An asparagine lies at the center of this site, on a strand just past a short helical turn, where both its side chain and its backbone can form hydrogen bonds. It belongs to the target, a Uma2 family endonuclease from Cytophagales (possibly a single domain of the protein), and the binder is a 119-residue nanobody. All structures here are models, and every verdict on binding is a prediction drawn from them rather than a measurement.

Target sequence: MVSSDKKRIYTVEEYLALEERSEIRHELYRGELYAMAGGTVNHNRLTRRVANLLENQPALKGCGVFSENLKVEVVRDGYYCYPDVVVACHPFDLRGTNQIIKQPRVIVEVLSKSTALADRGTKWQRYRKLPSLWYYMLVDQYSATIELFSRIEETDEWINSLYENGDDLIVLPRLNMEIFQKDIYNGIELHPEEEDVQEDA

Starting nanobody: QVKLQESGGGLVQPGESLTLSCAVSVRNLRIIGMGWYRQAPGKQREMVASIYGFDSIYYLDSVKGRFTVSRDNTKNTVKLQMNSLKPEDTAIYYCNAVVEINNKGKKYWGQGTQVTVSS

Here is the predicted structure of the unmutated complex.
Amino acid sequence: MVSSDKKRIYTVEEYLALEERSEIRHELYRGELYAMAGGTVNHNRLTRRVANLLENQPALKGCGVFSENLKVEVVRDGYYCYPDVVVACHPFDLRGTNQIIKQPRVIVEVLSKSTALADRGTKWQRYRKLPSLWYYMLVDQYSATIELFSRIEETDEWINSLYENGDDLIVLPRLNMEIFQKDIYNGIELHPEEEDVQEDA
Amino acid sequence: QVKLQESGGGLVQPGESLTLSCAVSVRNLRIIGMGWYRQAPGKQREMVASIYGFDSIYYLDSVKGRFTVSRDNTKNTVKLQMNSLKPEDTAIYYCNAVVEINNKGKKYWGQGTQVTVSS
């Protein structure tokens, strides 16, 4: 991914017009554009796997599951992005001509080396303030590790849970959804980050 | 350490009712979800009804309006009231509990109870 270094400030209107014409997608944050990089094969596989598991939940009723290519407005006029997987349940979000999700219930990010700090830091700080959001899930592509942030009902407080074992059950109680950790990673060969060994030599 | 015991199955005629009950024996662990699955001969096991917390309840479309799930948290019991039973409801019904262990869910299953609705 190539980031913009020109420090141009884009209005939301300019950003949306650019995204209609651009071959590369951008996130908008406080007027600055950030070009999105391509992902790995495993990033794509995990994104699709999580989307499929959520789509096939028996309790998926009145909700839709979306992977890539769908913009989320996290902060009106301030932050727009493309999370890897989004679950939304509001009728306005689900209309077939809608291009921007505004009330996601679940956001899932598949971690990459270039995004992991942001996904745990600055993106999390913005997502946690989104009133509609009940769950934020981080899926590691280098180890079979999943982290879930769950909003405590009727508060702005969150519980963080870590899933590292195949028989661990990830539960989204407010949506009556369940996913075994192993079902996310089944059949996907993971490749731990190996670049730190090269640097010792 | 977690045991589930179903009761209430049997043979009934179409239109009759049954109540399934499941007692969950657990020590010093929180039950975050409870429910019922069923499996008819030659078919995959399917979720019939589940309840998470106080108000997150799911029903399979084909039983909605006829079946009611409830839980008694003081006795760790889940019940399935099955009204207006039909031959297609014939199956082995399995109790299920999701227990929180180290901030994670773990599913436990009963051994099943047969419900047969005569055709």

Residues are numbered sequentially along each chain, not by an antibody scheme. The asparagine is the target's N176, with P173 and R174 in the turn before it and V171 and E178 on strands nearby. The nanobody's CDR2 covers this patch and reaches the target's loop at P58 and A59, while CDR3 lies against the target's D168, L169 and F180. Each trial is compared with the reference, the best design up to that point.

Trial 1 is I51S+I101E. I51, in CDR2, only grazes the target's N176, and I101, in CDR3, has no steady contact. The variant ranks higher and becomes the reference. S51 and E101 touch the target no more than their predecessors did, but the binder's S50 gains a backbone hydrogen bond to N176. A small adjustment of CDR2 may be responsible, though neither substitution can be credited alone.

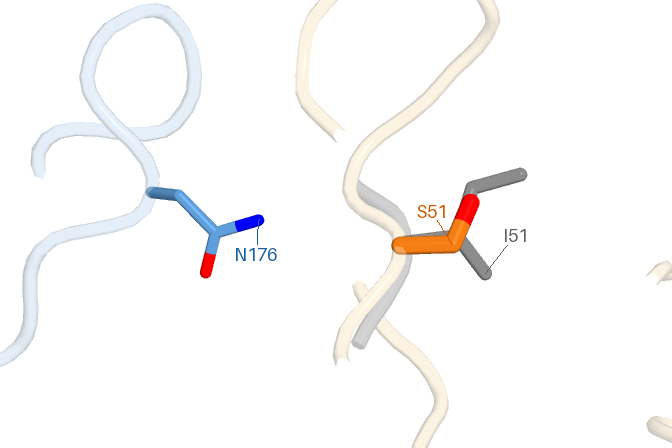
I51S is shown beside N176, with the old side chain in gray, the new one in orange and the target in blue. The close-ups each come from a single predicted structure, whose polar contacts are dashed; some don't hold up in repeat predictions, and the text doesn't count them.

Trial 2, I32L+I57L, exchanges isoleucines for their isomer. In the current reference, I32 of CDR1 has no steady contact, and I57 of CDR2 brushes the target's N176. The result is expected to be a weaker binder and is dropped. L32 rests against the target's V171 and L57 still brushes N176, but the backbone hydrogen bond from the binder's S50 to N176 disappears. The added hydrophobic contact apparently does not make up for it.

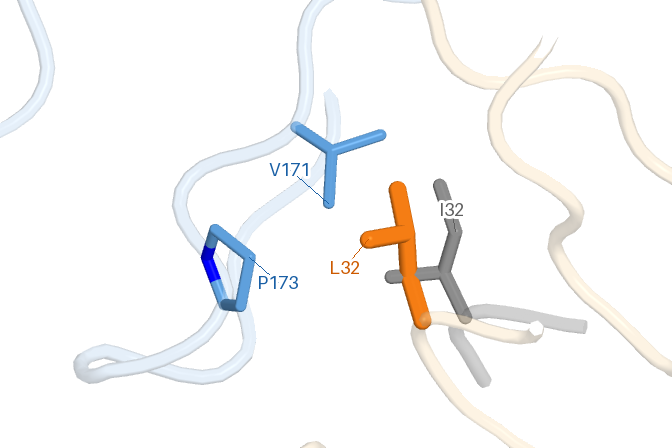
I32L is drawn with the target's V171 and P173.

Trial 3 makes the single substitution S56G in CDR2. The serine hydrogen-bonds to the backbone of the target's P173 and N176, lies against R174, and also bonds to N176 through its own backbone. This design ranks far lower. G56 keeps only a glancing contact with N176, and a salt bridge between the binder's D61 and the target's K61 is lost, although the binder's I32 now meets P173. Glycine has no hydroxyl and makes a loop more flexible, which probably explains why even the backbone bond goes.

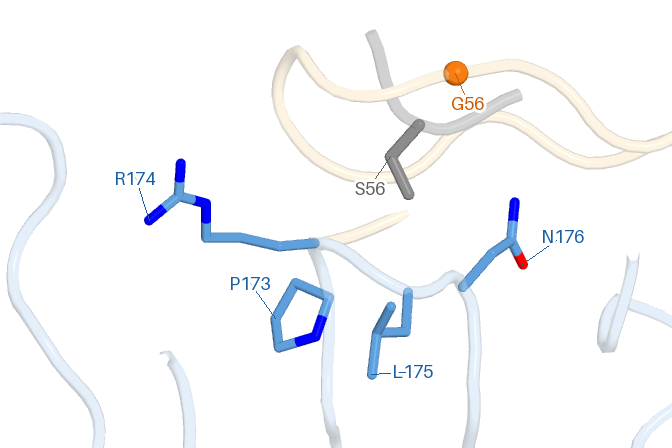
S56G appears against the target's P173, R174, L175 and N176.

Trial 4, Y52R+Y58R, replaces two CDR2 tyrosines. Y52 lies across the target's V171, P173, N176 and E178 and hydrogen-bonds to E178, while Y58 covers the target's P58 and A59. The pair is predicted to be severely damaging. The model cannot place the nanobody with confidence, so there are no new contacts to read. Flexible, charged chains are plausibly poor replacements for flat rings on these partly nonpolar surfaces, but this trial cannot divide the blame.

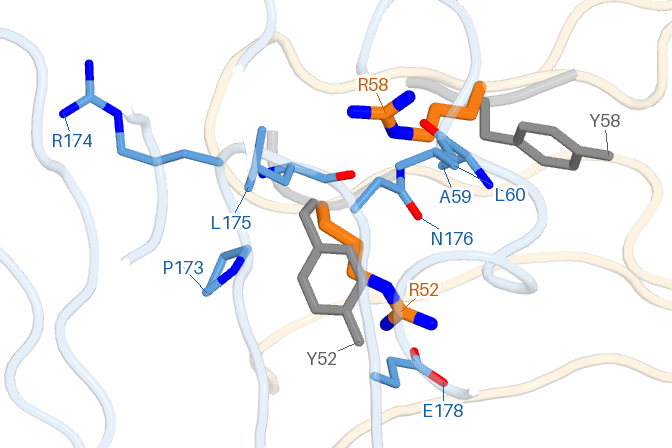
Y52R+Y58R is laid onto the earlier design's pose, near the target's A59, L60, P173 to N176 and E178.

Trial 5 combines N28D+S50K. N28, in CDR1, makes no steady contact, and S50, in CDR2, hydrogen-bonds to the target's N176 through both side chain and backbone. The combination is predicted to be advantageous and is carried forward as the reference. K50 gives up the side-chain bond, keeps the backbone one and forms a salt bridge with the target's E178. Since D28 remains out of contact, that charge pair is the likelier cause, though it is not tested separately.

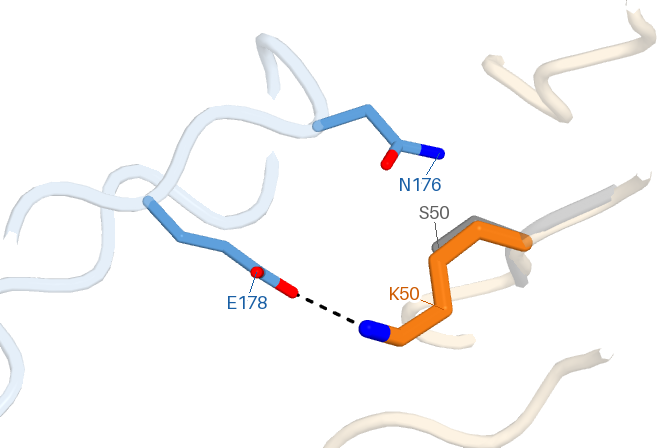
S50K is shown with the target's N176 and E178.

Trial 6 takes Y52R by itself, removing the ring that spans the target's V171, P173, N176 and E178. It is expected to be a much weaker binder. No reliable pose emerges, so this substitution is enough to unsettle the model even with Y58 intact. Arginine could in principle pair with E178, but a complementary charge does not seem to replace the tyrosine's fit.

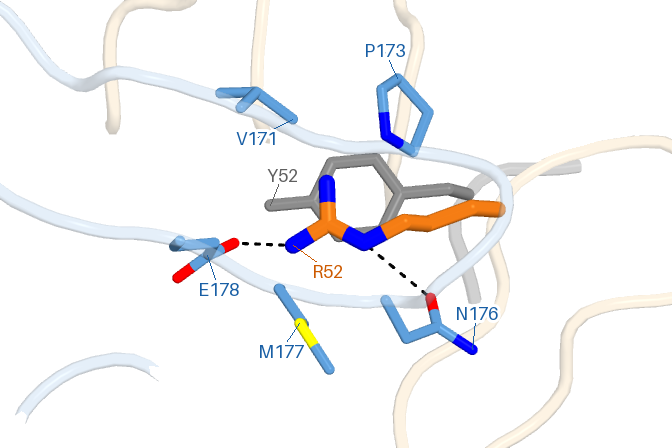
Y52R is drawn among the target's V171, P173, N176, M177 and E178.

In trial 7, Y58I changes the CDR2 tyrosine that rests on the target's P58 and A59. The design falls far below the reference in rank. I58 still touches both residues and also reaches N176. Around N176 the hydrogen bonds rearrange: the binder's Y52 and S56 each gain one, while K50 loses its backbone bond. A branched side chain may seat CDR2 differently from a broad ring, so similar contact partners need not mean a similar fit.

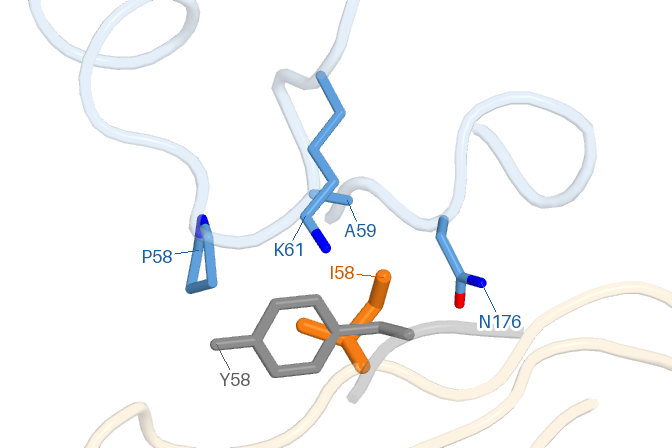
Y58I sits beside the target's P58, A59, K61 and N176.

Trial 8 is F54D, at a CDR2 position where phenylalanine leans on the target's P173 and R174. The variant is expected to be a stronger binder, and it takes over as the reference. D54 has no steady contact, but the binder's S56 picks up a hydrogen bond to the backbone of P173. Removing the bulky ring may let the loop settle against the helical turn. Although R174 is close, no salt bridge appears.

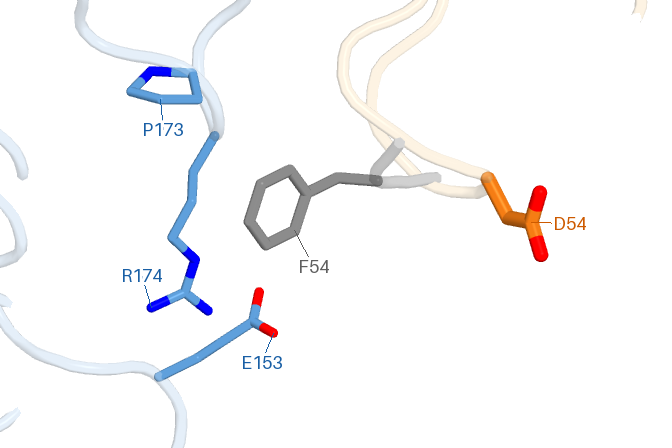
F54D is shown near the target's E153, P173 and R174.

Trial 9 pairs Y52F+G105K. Y52 supplies its ring contacts and its hydrogen bond to the target's E178, and G105, in CDR3, bonds backbone to backbone with the target's L169. The prediction is heavy damage. F52 stays on V171, P173 and E178 but loses the hydrogen bond and its contact with N176. K105 keeps the L169 bond and touches V171, which the binder's I32 no longer does. The binder's Y58 now reaches N176, but K50 and S56 both lose their backbone bonds to it. Either the missing hydroxyl or the added bulk could be shifting the interface.

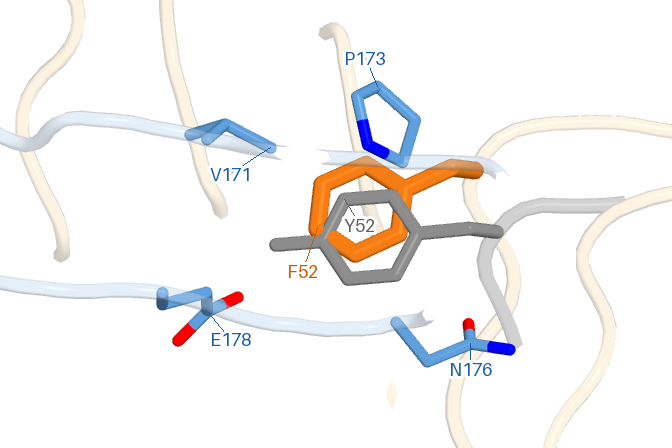
Y52F is drawn with the target's V171, P173, N176 and E178.

Trial 10 applies Y52R to the reference that now carries D54, where the tyrosine still spans the target's V171, P173, N176 and E178. The design ranks far lower. Again the model finds no dependable placement, which suggests that the change at position 54 has not relaxed the need for the ring.

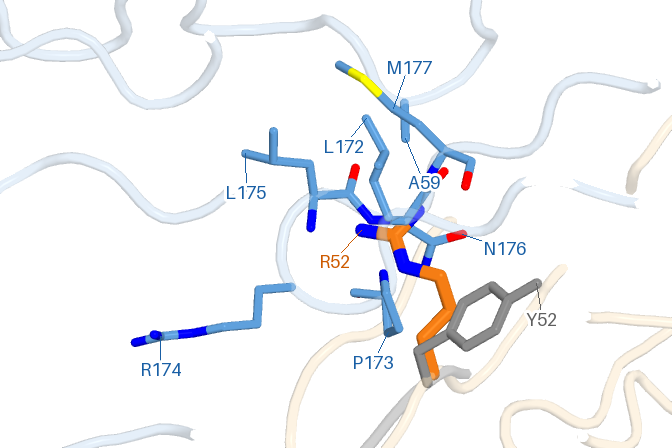
Y52R is overlaid on the earlier design's pose, with the target's A59 and L172 to M177.

Trial 11, Y52S, puts a short hydroxyl-bearing side chain in place of the tyrosine that covers the target's V171 and bonds to E178. A much weaker binder is expected. S52 touches P173 and N176 and bonds to the P173 backbone, but reaches neither V171 nor E178. The binder's S56 loses its bond to P173 and its backbone bond to N176, I32 slides from V171 to P173, and D54 comes near the target's like-charged E153. A hydroxyl seems insufficient without a ring to fill the space and carry it out to E178.

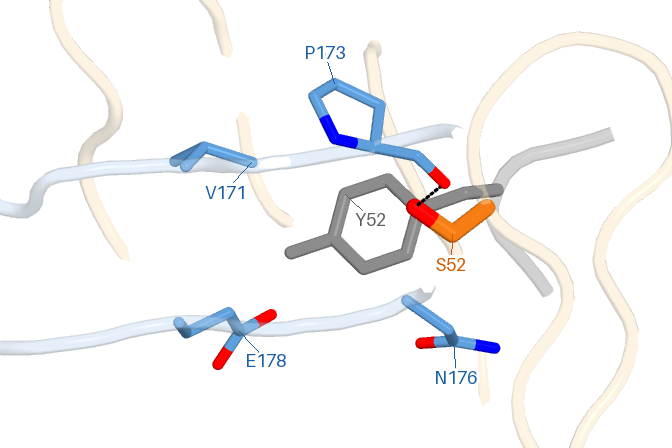
Y52S is set against the target's V171, P173, N176 and E178.

Trial 12 is Y52F+V98L. Y52 occupies its usual place between the target's V171 and E178, and V98, in CDR3, contacts the target's L169. Together they are predicted to be very damaging. F52 now lies on A59 and N176, and L98 moves to V171. The binder's K50 and S56 lose their backbone bonds to N176, and S56 trades its P173 bond for a side-chain bond to N176. Both phenylalanine variants therefore disturb the same network, which points to the tyrosine hydroxyl without isolating it.

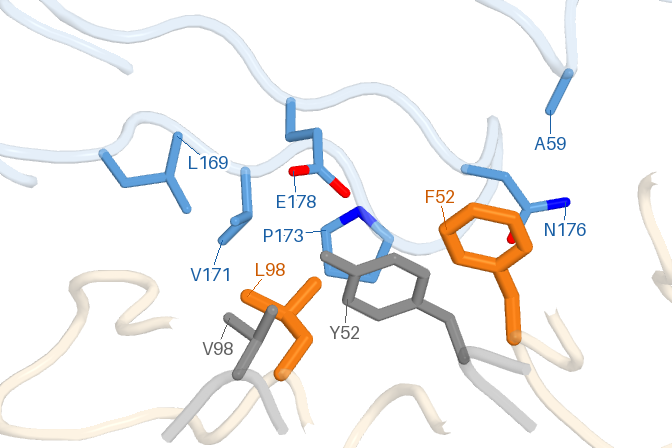
Y52F+V98L is shown with the target's A59, L169, V171, P173, N176 and E178.

Trial 13, V98I+G105D, changes CDR3 residues that both meet the target's L169, V98 through packing and G105 through a backbone hydrogen bond. It ranks well below the reference, by a large margin. I98 touches L169, V171 and E178, while D105 touches V171 and loses the L169 bond. As in trial 9, the binder's I32 leaves V171, Y58 reaches N176, and K50 and S56 lose their backbone bonds there. Oppositely charged residues at position 105 accompany the same rearrangement, hinting at crowding, although each comes with a second substitution.

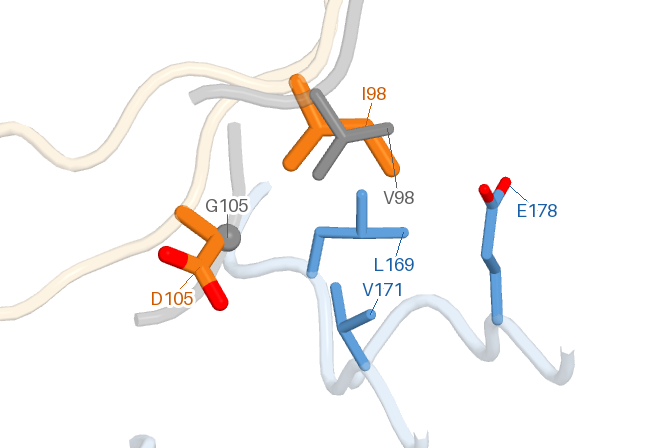
V98I+G105D is drawn beside the target's L169, V171 and E178.

Trial 14 introduces Y52D+S56R. Y52 bonds to the target's E178, and S56 bonds to the backbone of P173 and N176. The variant is expected to bind much more weakly. Its position on the target is uncertain, so any explanation rests on chemistry alone: aspartate might repel E178, and arginine may be too large for the serine's place.

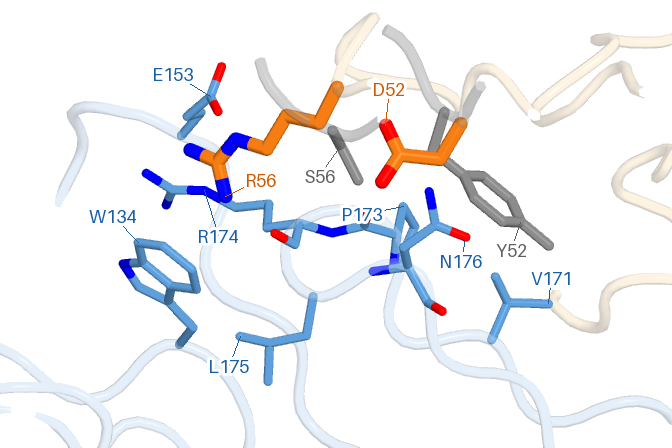
Y52D+S56R is laid onto the earlier design's pose, among the target's W134, E153, V171 and P173 to N176.

Trial 15, Y52R+S56L, changes the same tyrosine and serine, which both contact the target's P173 and N176. Severe damage is predicted. The model settles on no trustworthy pose. Leucine cannot make the serine's side-chain hydrogen bonds, but Y52R has this effect alone, so little can be learned about L56.

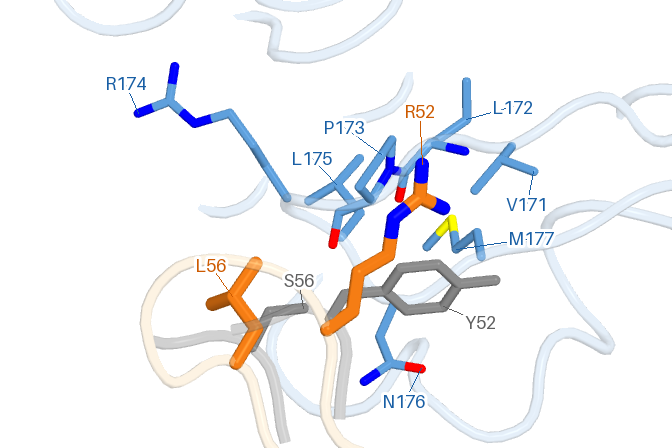
Y52R+S56L is superimposed on the earlier design's pose, with the target's V171 to M177.

Trial 16 is Y58I+K107R. Y58 rests on the target's P58 and A59, while K107, in CDR3, lies along L169 and F180 and forms a salt bridge with E178. The pair ranks far lower. No convincing pose is found. Y58I was costly alone but still gave a pose, so the bulkier head of arginine may add to the problem despite preserving the charge.

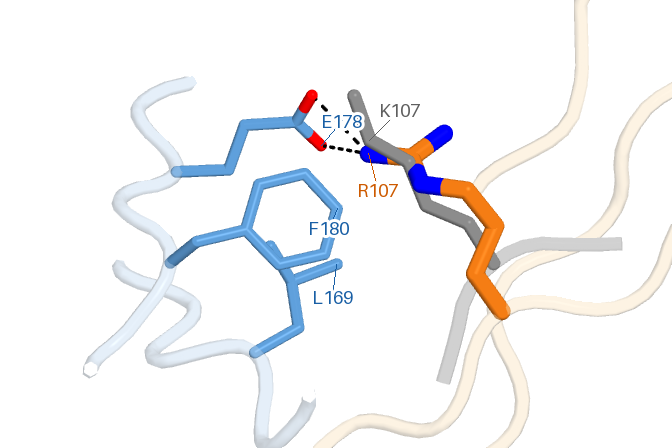
K107R is shown with the target's L169, E178 and F180.

The best design overall is the reference from trial 8, which carries N28D+S50K+I51S+F54D+I101E. It ranks far higher than the starting nanobody, and its interface is predicted with confidence.

Final nanobody: QVKLQESGGGLVQPGESLTLSCAVSVRDLRIIGMGWYRQAPGKQREMVAKSYGDDSIYYLDSVKGRFTVSRDNTKNTVKLQMNSLKPEDTAIYYCNAVVEENNKGKKYWGQGTQVTVSS

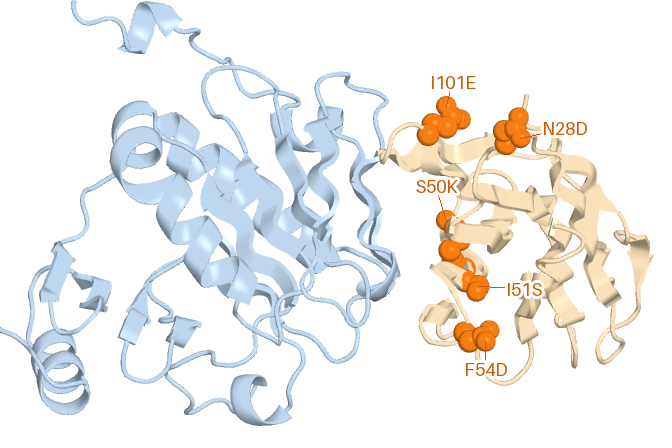
The final complex has the target in pale blue and the binder in pale orange, with side chains that differ from the start as orange spheres.

The predictions favor a binder whose CDR2 holds the target's N176 through backbone hydrogen bonds from positions 50 and 56. Position 52 calls for tyrosine, with its ring over the target's V171 and P173 and its hydroxyl at E178. Serine suits position 56, where it bonds to the target's backbone, and tyrosine suits position 58, over the target's P58 and A59. Lysine at 50 appears useful as a partner for E178, and aspartate is preferred to phenylalanine at 54.

In CDR3, the favored design keeps a compact V98 and G105 against the target's L169, with K104 paired to the target's D168 and K107 to E178. The evidence here is less direct, because V98, G105 and K107 change only alongside other residues and K104 is never varied. The models argue against replacing either tyrosine, removing the side chain at 56 or adding bulk near the target's V171, especially when new contacts come at the cost of the backbone hydrogen bonds to N176.